# Fitting a Two-Helix Minibinder to a VOC Domain Protein

Let's begin with a phenylalanine that sits on a strand of our target, amid histidines and oily side chains. The target is a VOC domain-containing protein from Actinomycetes, possibly a single domain of it, and the binder is a 64-residue minibinder. Every structure and binding outcome here comes from a model's prediction, with no assay behind it.

The target: MCEEPRVDLELDGLEVHFDHTAVAAPRIADLLPLYRDLLGGRHLGGGGDNRAAGYRTLQLTYANGNKVELMEPLAGSTFFDSFFELTRGRGGVHHLNFHVNDLDAAVARLTARGYRLHGLNRSDVRWQEVFLHPKEAHGVLIQLAQPGPRDPAEPRPSLEEVLAGRGRNGNGIPSP

The starting binder: MSKEERIEMAKEKIEKKIEKAREKFRKKKESGDATRDDKLDFAFEEFELKLELKDKINKVLKEN

This is the structural model for those sequences.
């Protein structure tokens, strides 16, 4: 290791922001009385089904701009089975998501500091992602994502459409 | 092989791997040796495998 460059670099130009907390439960509808009706989350068009992975998501935005992603398994999906076993069937906070402007730079920064990363996927420029194992993050699953541009003509589903399975990709990524 | 057939094969292969991981964890539970770390290891291994399946399905669906 050089005496200076890699240790002292903050990776200038790398922007990171916290984007959302994801809460997974057996049914999103059971979460709405608290997260939407009492705490004031607003659905602004985010959410949909990821049929490949087997989950549904609905995004709520709060007055300060913070977001919560509500998630449930699709019918017949086992996507959250081990998470529900870990949380005794109740669900809970599933992951924290941070957006980065340069996923490669973020990966380099973390691996240089000894973190192991999992599930790196750059195949969709609209949503590139990587995960930090909960054992590396004090029991919390961390998702790092680099979002890409969206098609501005893409319809924004209503809350009712998302809950009925007529939404689009859960993180706003167009996906089959 | 059709896209649908390739997707189904990927699902079956991944589910087999998940079941192997589940059985390993189940044996530790039955013997009373399962720790919190064992629960996290199984949960994350299952999560990783499901992400792998998602990636395979998406790649198949994007092929012309």

That phenylalanine is the target's Phe131. With Phe79, His94, His118, His133, Pro134 and Leu141, it forms a patch that receives Phe44, Phe47 and Leu51 from the binder's second helix. Polar target residues lie around it, including Thr78, Ser82, Glu85, Glu129 and Lys135. We compare each variant with the incumbent, the best design so far.

## L40P + F44L + E46D + K54Q

This variant is predicted to show weaker binding than the incumbent. In the starting binder, Phe44 rests against the target's His118, His133, Pro134 and Leu141, Glu46 hydrogen-bonds to Ser82, and Lys54 pairs with Glu129. The variant has no reliable pose, so we cannot read its contacts. Proline may disrupt the second helix, and glutamine cannot form a salt bridge, but the causes are entangled.

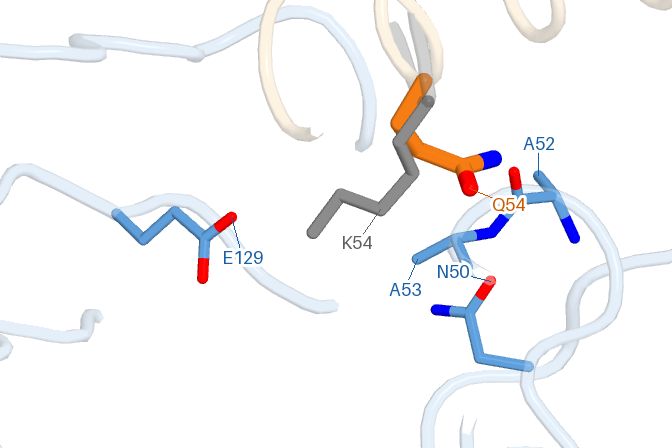
K54Q, with the variant laid onto the earlier design's pose, beside Ala52, Ala53 and Glu129; the old side chain is gray, the new one orange and target residues blue. Here and below, any dashes link polar atoms that lie close in one sampled model; some don't hold up in repeat predictions, and the text doesn't count them.

## E46S

Against the target, E46S is predicted to perform far better than the incumbent. Glu46 hydrogen-bonds to the target's Ser82, including its backbone; serine loses the backbone bond but still bonds to that residue. Elsewhere, the binder's Arg22 replaces Lys29 as the partner of Glu85, Glu15 bonds to Thr78, and Arg36 to the His138 backbone. A small, neutral side chain plausibly sits more comfortably near the target's acidic Asp81 and Glu85. We carry E46S forward.

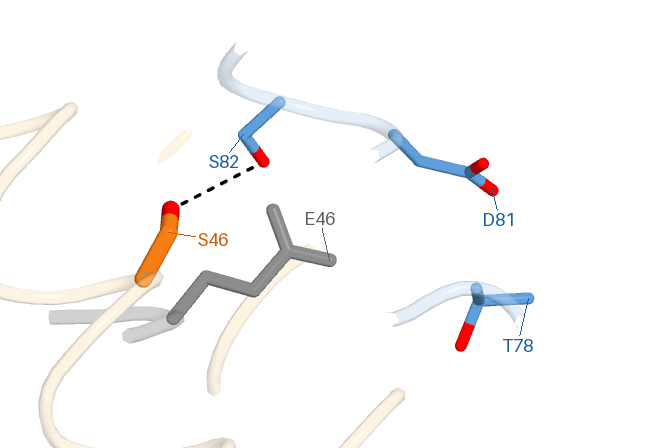
E46S beside the target's Thr78, Asp81 and Ser82.

## D41G + F47D + E48T + I57L

With the incumbent as the baseline, this set sharply lowers predicted affinity, and no trustworthy pose emerges. Glycine removes Asp41's means of pairing with the target's Lys135 and bonding to His133. Aspartate puts a charge where Phe47 lies against Phe79, His94, Phe131 and Leu141. Burying charge is costly, so I suspect F47D, though nothing isolates it.

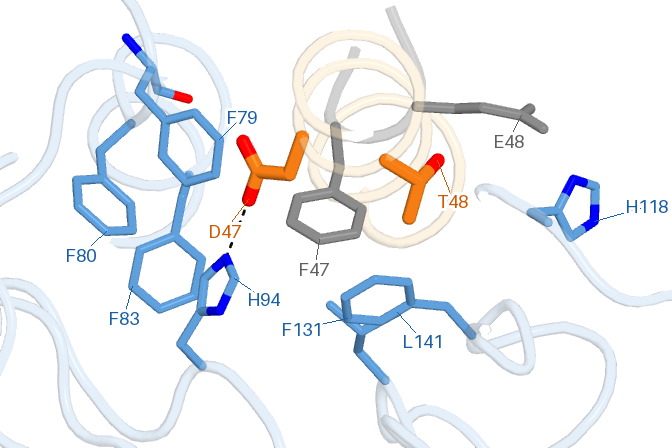
F47D and E48T near the target's Phe79, His94, His118, Phe131 and Leu141.

## A43F + F44L + K50Q + K54S

With these substitutions applied, modelled binding is much reduced. The binder's new Phe43 gains contact with the target's Ser82, Phe83 and Leu86, but Leu44 no longer reaches His118, Phe131 or Leu141. Gln50 bonds to the backbone of Thr78 and Phe79, while Ser54 gives up the Glu129 salt bridge. Bulk at 43 may prop the helix away from the patch, or the lost contacts may simply outweigh the new ones.

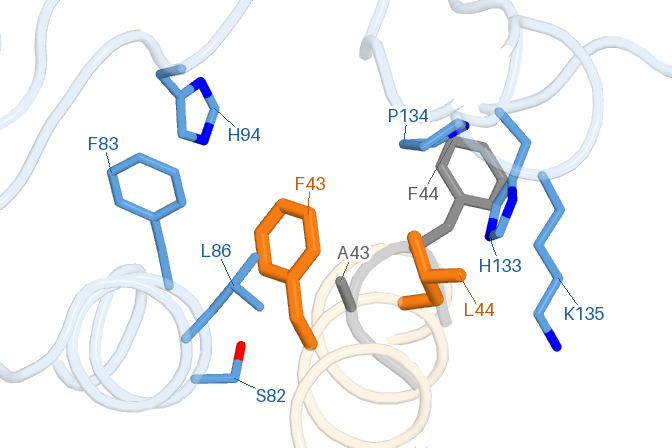
F44L and A43F near the target's Phe83, Leu86, His133 and Pro134.

## E48M + K50N

If you make E48M + K50N in this binder, predicted binding goes up. Glu48 only grazes the target's His118 and Gly119, whereas methionine settles against His118. Asn50 exchanges lysine's hydrogen bonds to Thr78 for one to the Phe79 backbone, and stays against Phe79. Uncharged side chains may be cheaper to tuck beside these rings, though we cannot divide the credit. Both join the incumbent.

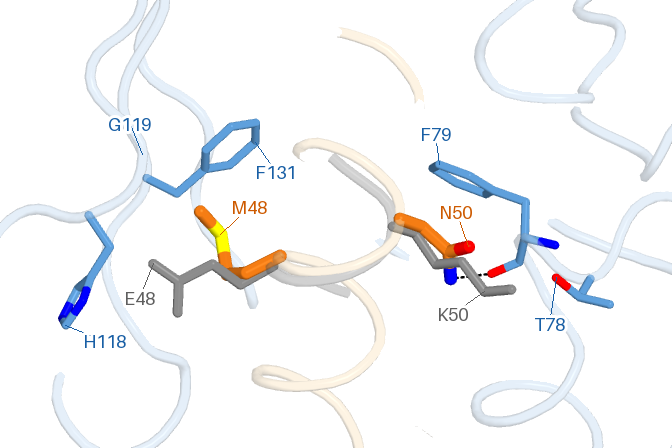
K50N and E48M beside the target's Thr78, Phe79 and His118.

## K54R + K62F

Seemingly, this variant's computed affinity is about the same as the incumbent's. Arginine at binder position 54 does what lysine does, lying against the target's Ala52 and Ala53 and pairing with Glu129. Position 62 makes no lasting contact with either side chain. The incumbent stays.

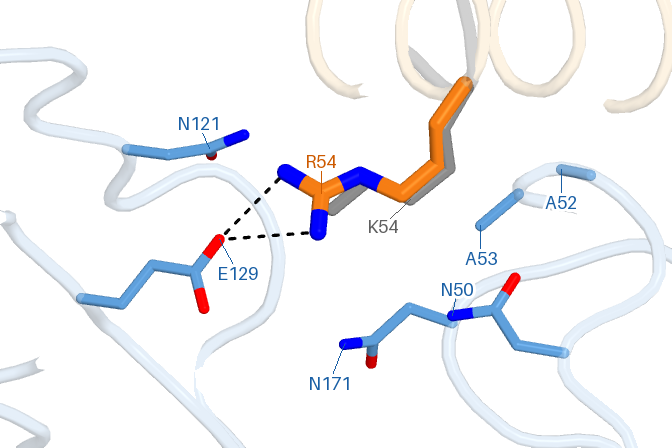
K54R beside the target's Ala52, Ala53 and Glu129.

## F44Y + M48Q

This variant is predicted to show binding on par with the incumbent. The binder's Tyr44 keeps the target's Pro134 and Leu141, but trades His118, Phe131 and His133 for Phe83 and His94, hydrogen-bonding to the His94 backbone. Gln48 hardly reaches His118. The patch seems to accept another aromatic ring, although a gain at one position could mask a loss at the other. Neither is kept.

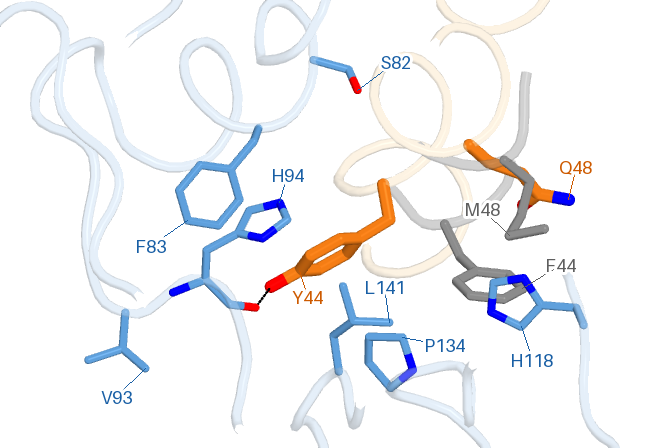
F44Y and M48Q near the target's Phe83, His94, His118, Pro134 and Leu141.

## R26M

Against the target, R26M is expected to perform about as well as the incumbent. Arg26, on the binder's first helix, has no persistent partner in the incumbent, and methionine merely brushes the target's Glu85. Little is lost or gained, and arginine stays.

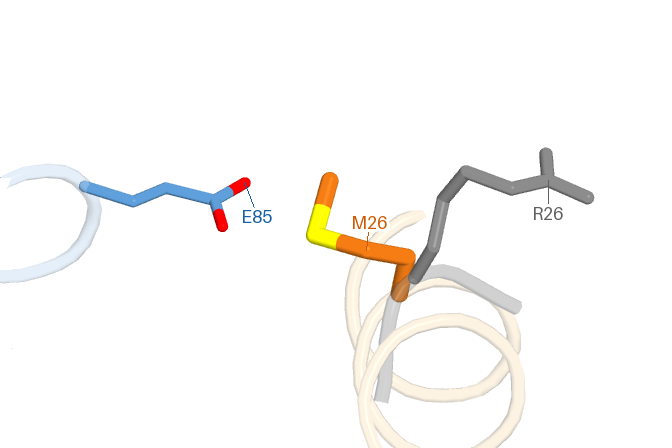
R26M near the target's Glu85.

## A10I

Taking the incumbent as the baseline, A10I keeps predicted affinity about level. Neither alanine nor isoleucine at this first-helix position engages the target. A salt bridge appears between the binder's Arg26 and the target's Glu85, without evident benefit, and we keep alanine.

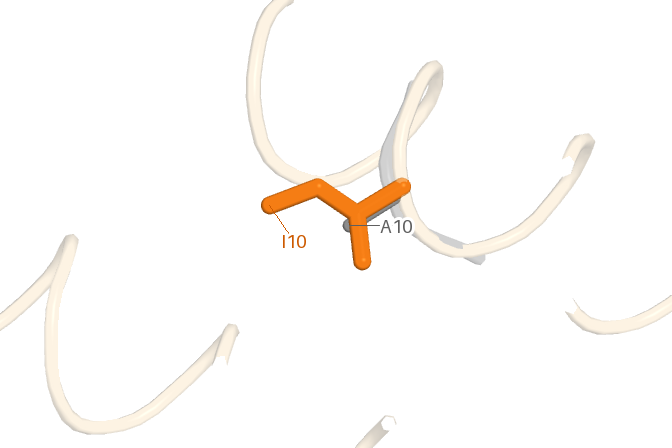
A10I, with no target residue close enough to be drawn.

## D37E + K62R

With D37E + K62R applied, modelled binding is maintained. The binder's Asp37 touches the target's Lys135, and the longer glutamate lets that contact go. Position 62 again has no stable partner. The Asp37 contact looks dispensable, perhaps because Asp41 supplies the salt bridge to Lys135. The incumbent is unchanged.

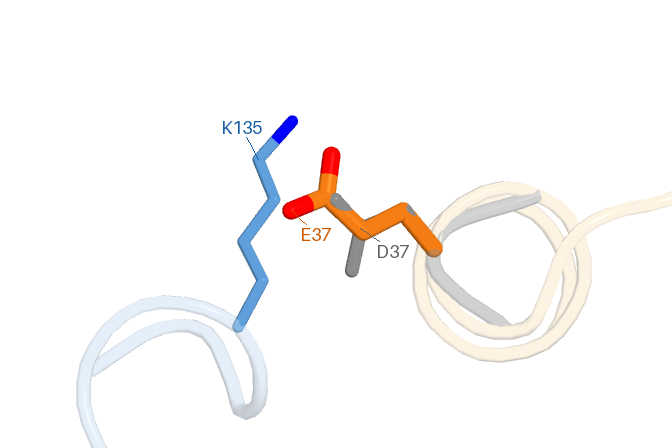
D37E near the target's Lys135.

## F44R

If you make F44R in this binder, predicted binding goes down steeply. Phe44 nestles among the target's His118, Phe131, His133, Pro134 and Leu141; with arginine, the model finds no dependable pose. Here a single substitution is responsible. The likely reason is that a charged group, which needs water or an acidic partner, suits this enclosed spot poorly.

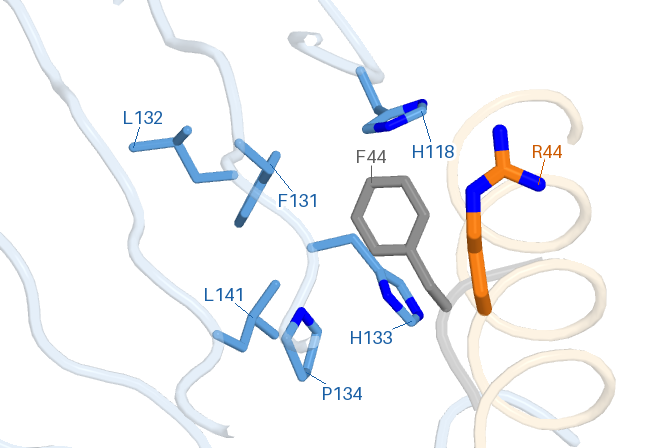
F44R among the target's His118, Phe131, His133, Pro134 and Leu141.

## E12K + E15R + A43G + K54R

This variant's computed affinity seems higher than the incumbent's. On the binder's first helix, Glu15 scarcely touches the target's Thr78, while arginine lies against it and forms a hydrogen bond. Lys12 makes no lasting contact, Gly43 skims Leu86 as alanine does, and Arg54 repeats lysine's contacts. E15R is the visible change, but added positive charge near an acidic surface, or extra room at 43, could also contribute. All are carried forward.

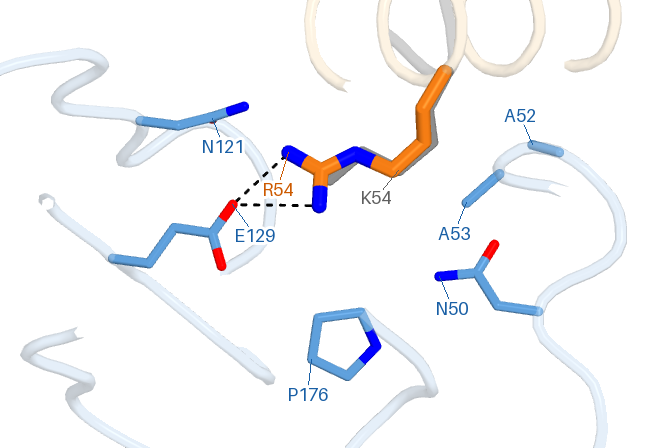
K54R beside the target's Ala52, Ala53 and Glu129.

## E8A + F42Y

This variant is expected to bind about as strongly as the incumbent. Binder position 8 stays clear of the target. Tyr42 preserves phenylalanine's contacts with the target's Ser82, Glu85 and Leu86, and adds a hydrogen bond to Glu85. Other bonds lapse, including the binder's Arg15 to Thr78 and Arg22 to Ser82, which may offset it. We keep neither substitution.

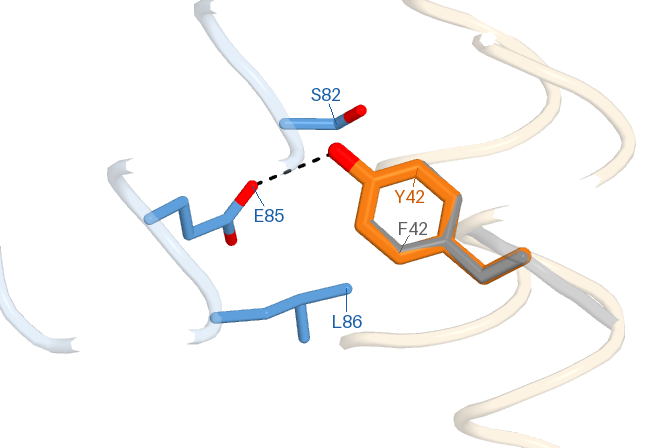
F42Y beside the target's Ser82, Glu85 and Leu86.

## F25Y + L40F + F42G + R54K

Against the target, this variant is predicted to perform far worse than the incumbent. The binder's Phe42 covers the target's Ser82, Glu85 and Leu86, whereas glycine only grazes Ser82. Tyr25 also loosens phenylalanine's hold on Leu86. Phe40 and Lys54 retain their predecessors' contacts. Uncovering the target helix around Leu86 probably hurts, and glycine may weaken the binder's own helix, but no substitution is tested alone.

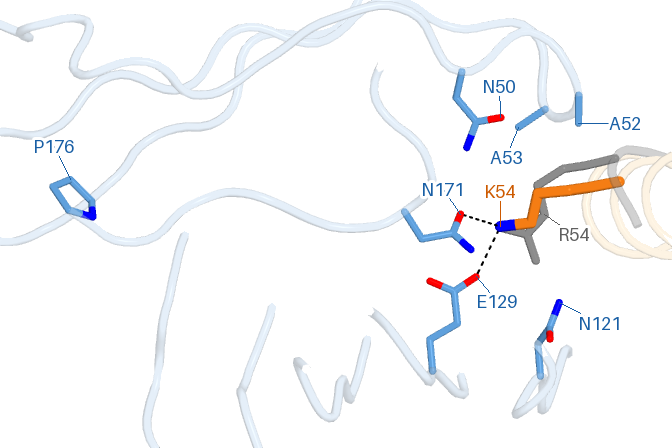
R54K beside the target's Ala52, Ala53 and Glu129.

## I18L + K56L

With the incumbent as the baseline, I18L + K56L leaves expected affinity roughly where it is. The binder's Ile18 brushes the target's Ser82, while leucine leans on Thr78; position 56 stays out of contact. Asn50 gains hydrogen bonds to Thr78 as the binder loses others to Thr78 and Ser82. This looks like an even trade, and the incumbent stays.

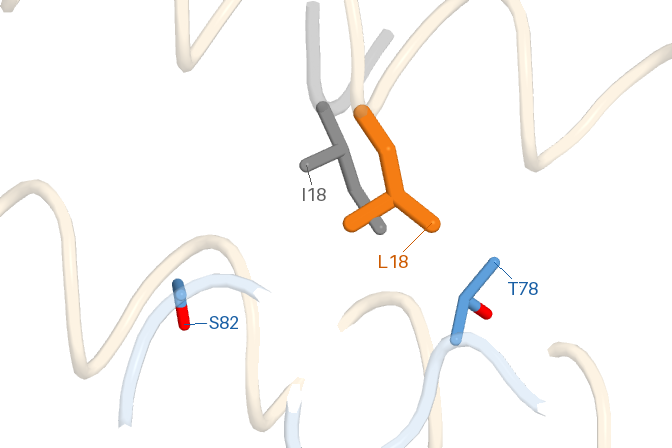
I18L near the target's Thr78 and Ser82.

## S31A + F42Y

With S31A + F42Y applied, predicted binding holds steady. Binder position 31 has no regular partner before or after. Tyr42 keeps the ring's contacts and hydrogen-bonds to the target's Ser82 and Glu85, while the binder's Arg22 loses its bond to Ser82. Again the hydroxyl brings no evident advantage, and neither substitution is kept.

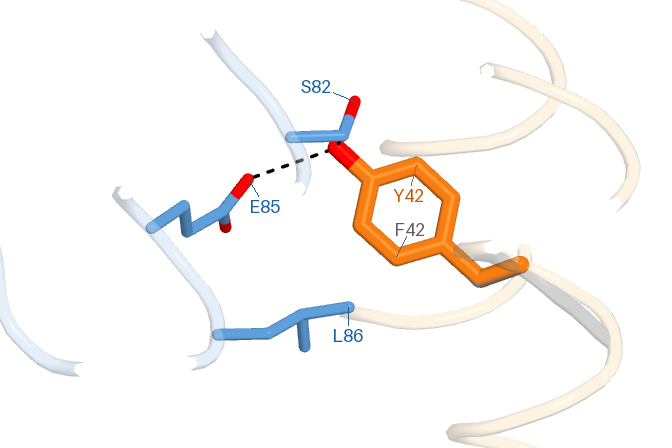
F42Y beside the target's Ser82, Glu85 and Leu86.

## What this target wants from a binder

The best design carries E12K + E15R + A43G + E46S + E48M + K50N + K54R. It is predicted to bind far better than the starting binder, with a confidently modelled interface.

Its sequence: MSKEERIEMAKKKIRKKIEKAREKFRKKKESGDATRDDKLDFGFESFMLNLELRDKINKVLKEN

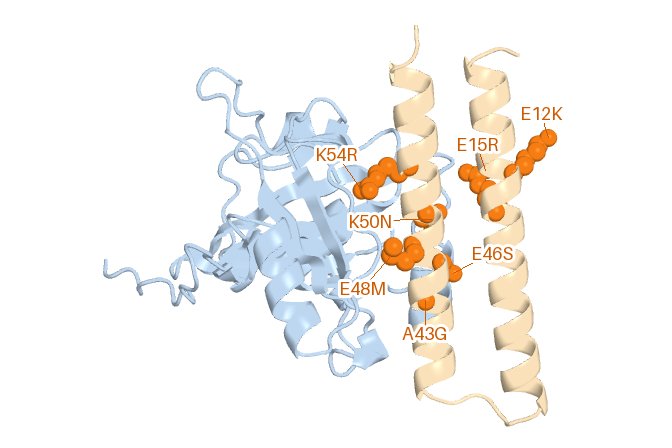
The final complex, with the target pale blue, the binder pale orange and side chains that differ from the start as orange spheres.

The predictions favor an aromatic center on the binder's second helix: Phe44 and Phe47, flanked by Leu51, on the patch around the target's Phe131. The binder's Phe42 and Phe25 cover the target's Leu86, and tyrosine appears acceptable at 42 and 44.

Around that center, they favor a small, neutral serine at binder position 46, facing the target's Ser82; this is the clearest single gain. Met48 against His118 and Asn50 against Phe79 are supported as a pair. Position 43 is small in every favored design.

At the rim, the favored design pairs the binder's Asp41 with the target's Lys135, Arg22 with Glu85, and Arg15 with Thr78. Position 54 offers a positive charge to Glu129, with lysine and arginine making the same contacts.

The predictions argue most directly against arginine at 44. With less certainty, because the substitutions come in groups, they discourage aspartate at 47, leucine at 44, bulk at 43, glycine at 41 or 42, proline at 40, and losing the charge at 54. Extra hydrogen bonds at the edge bring little when they only displace others.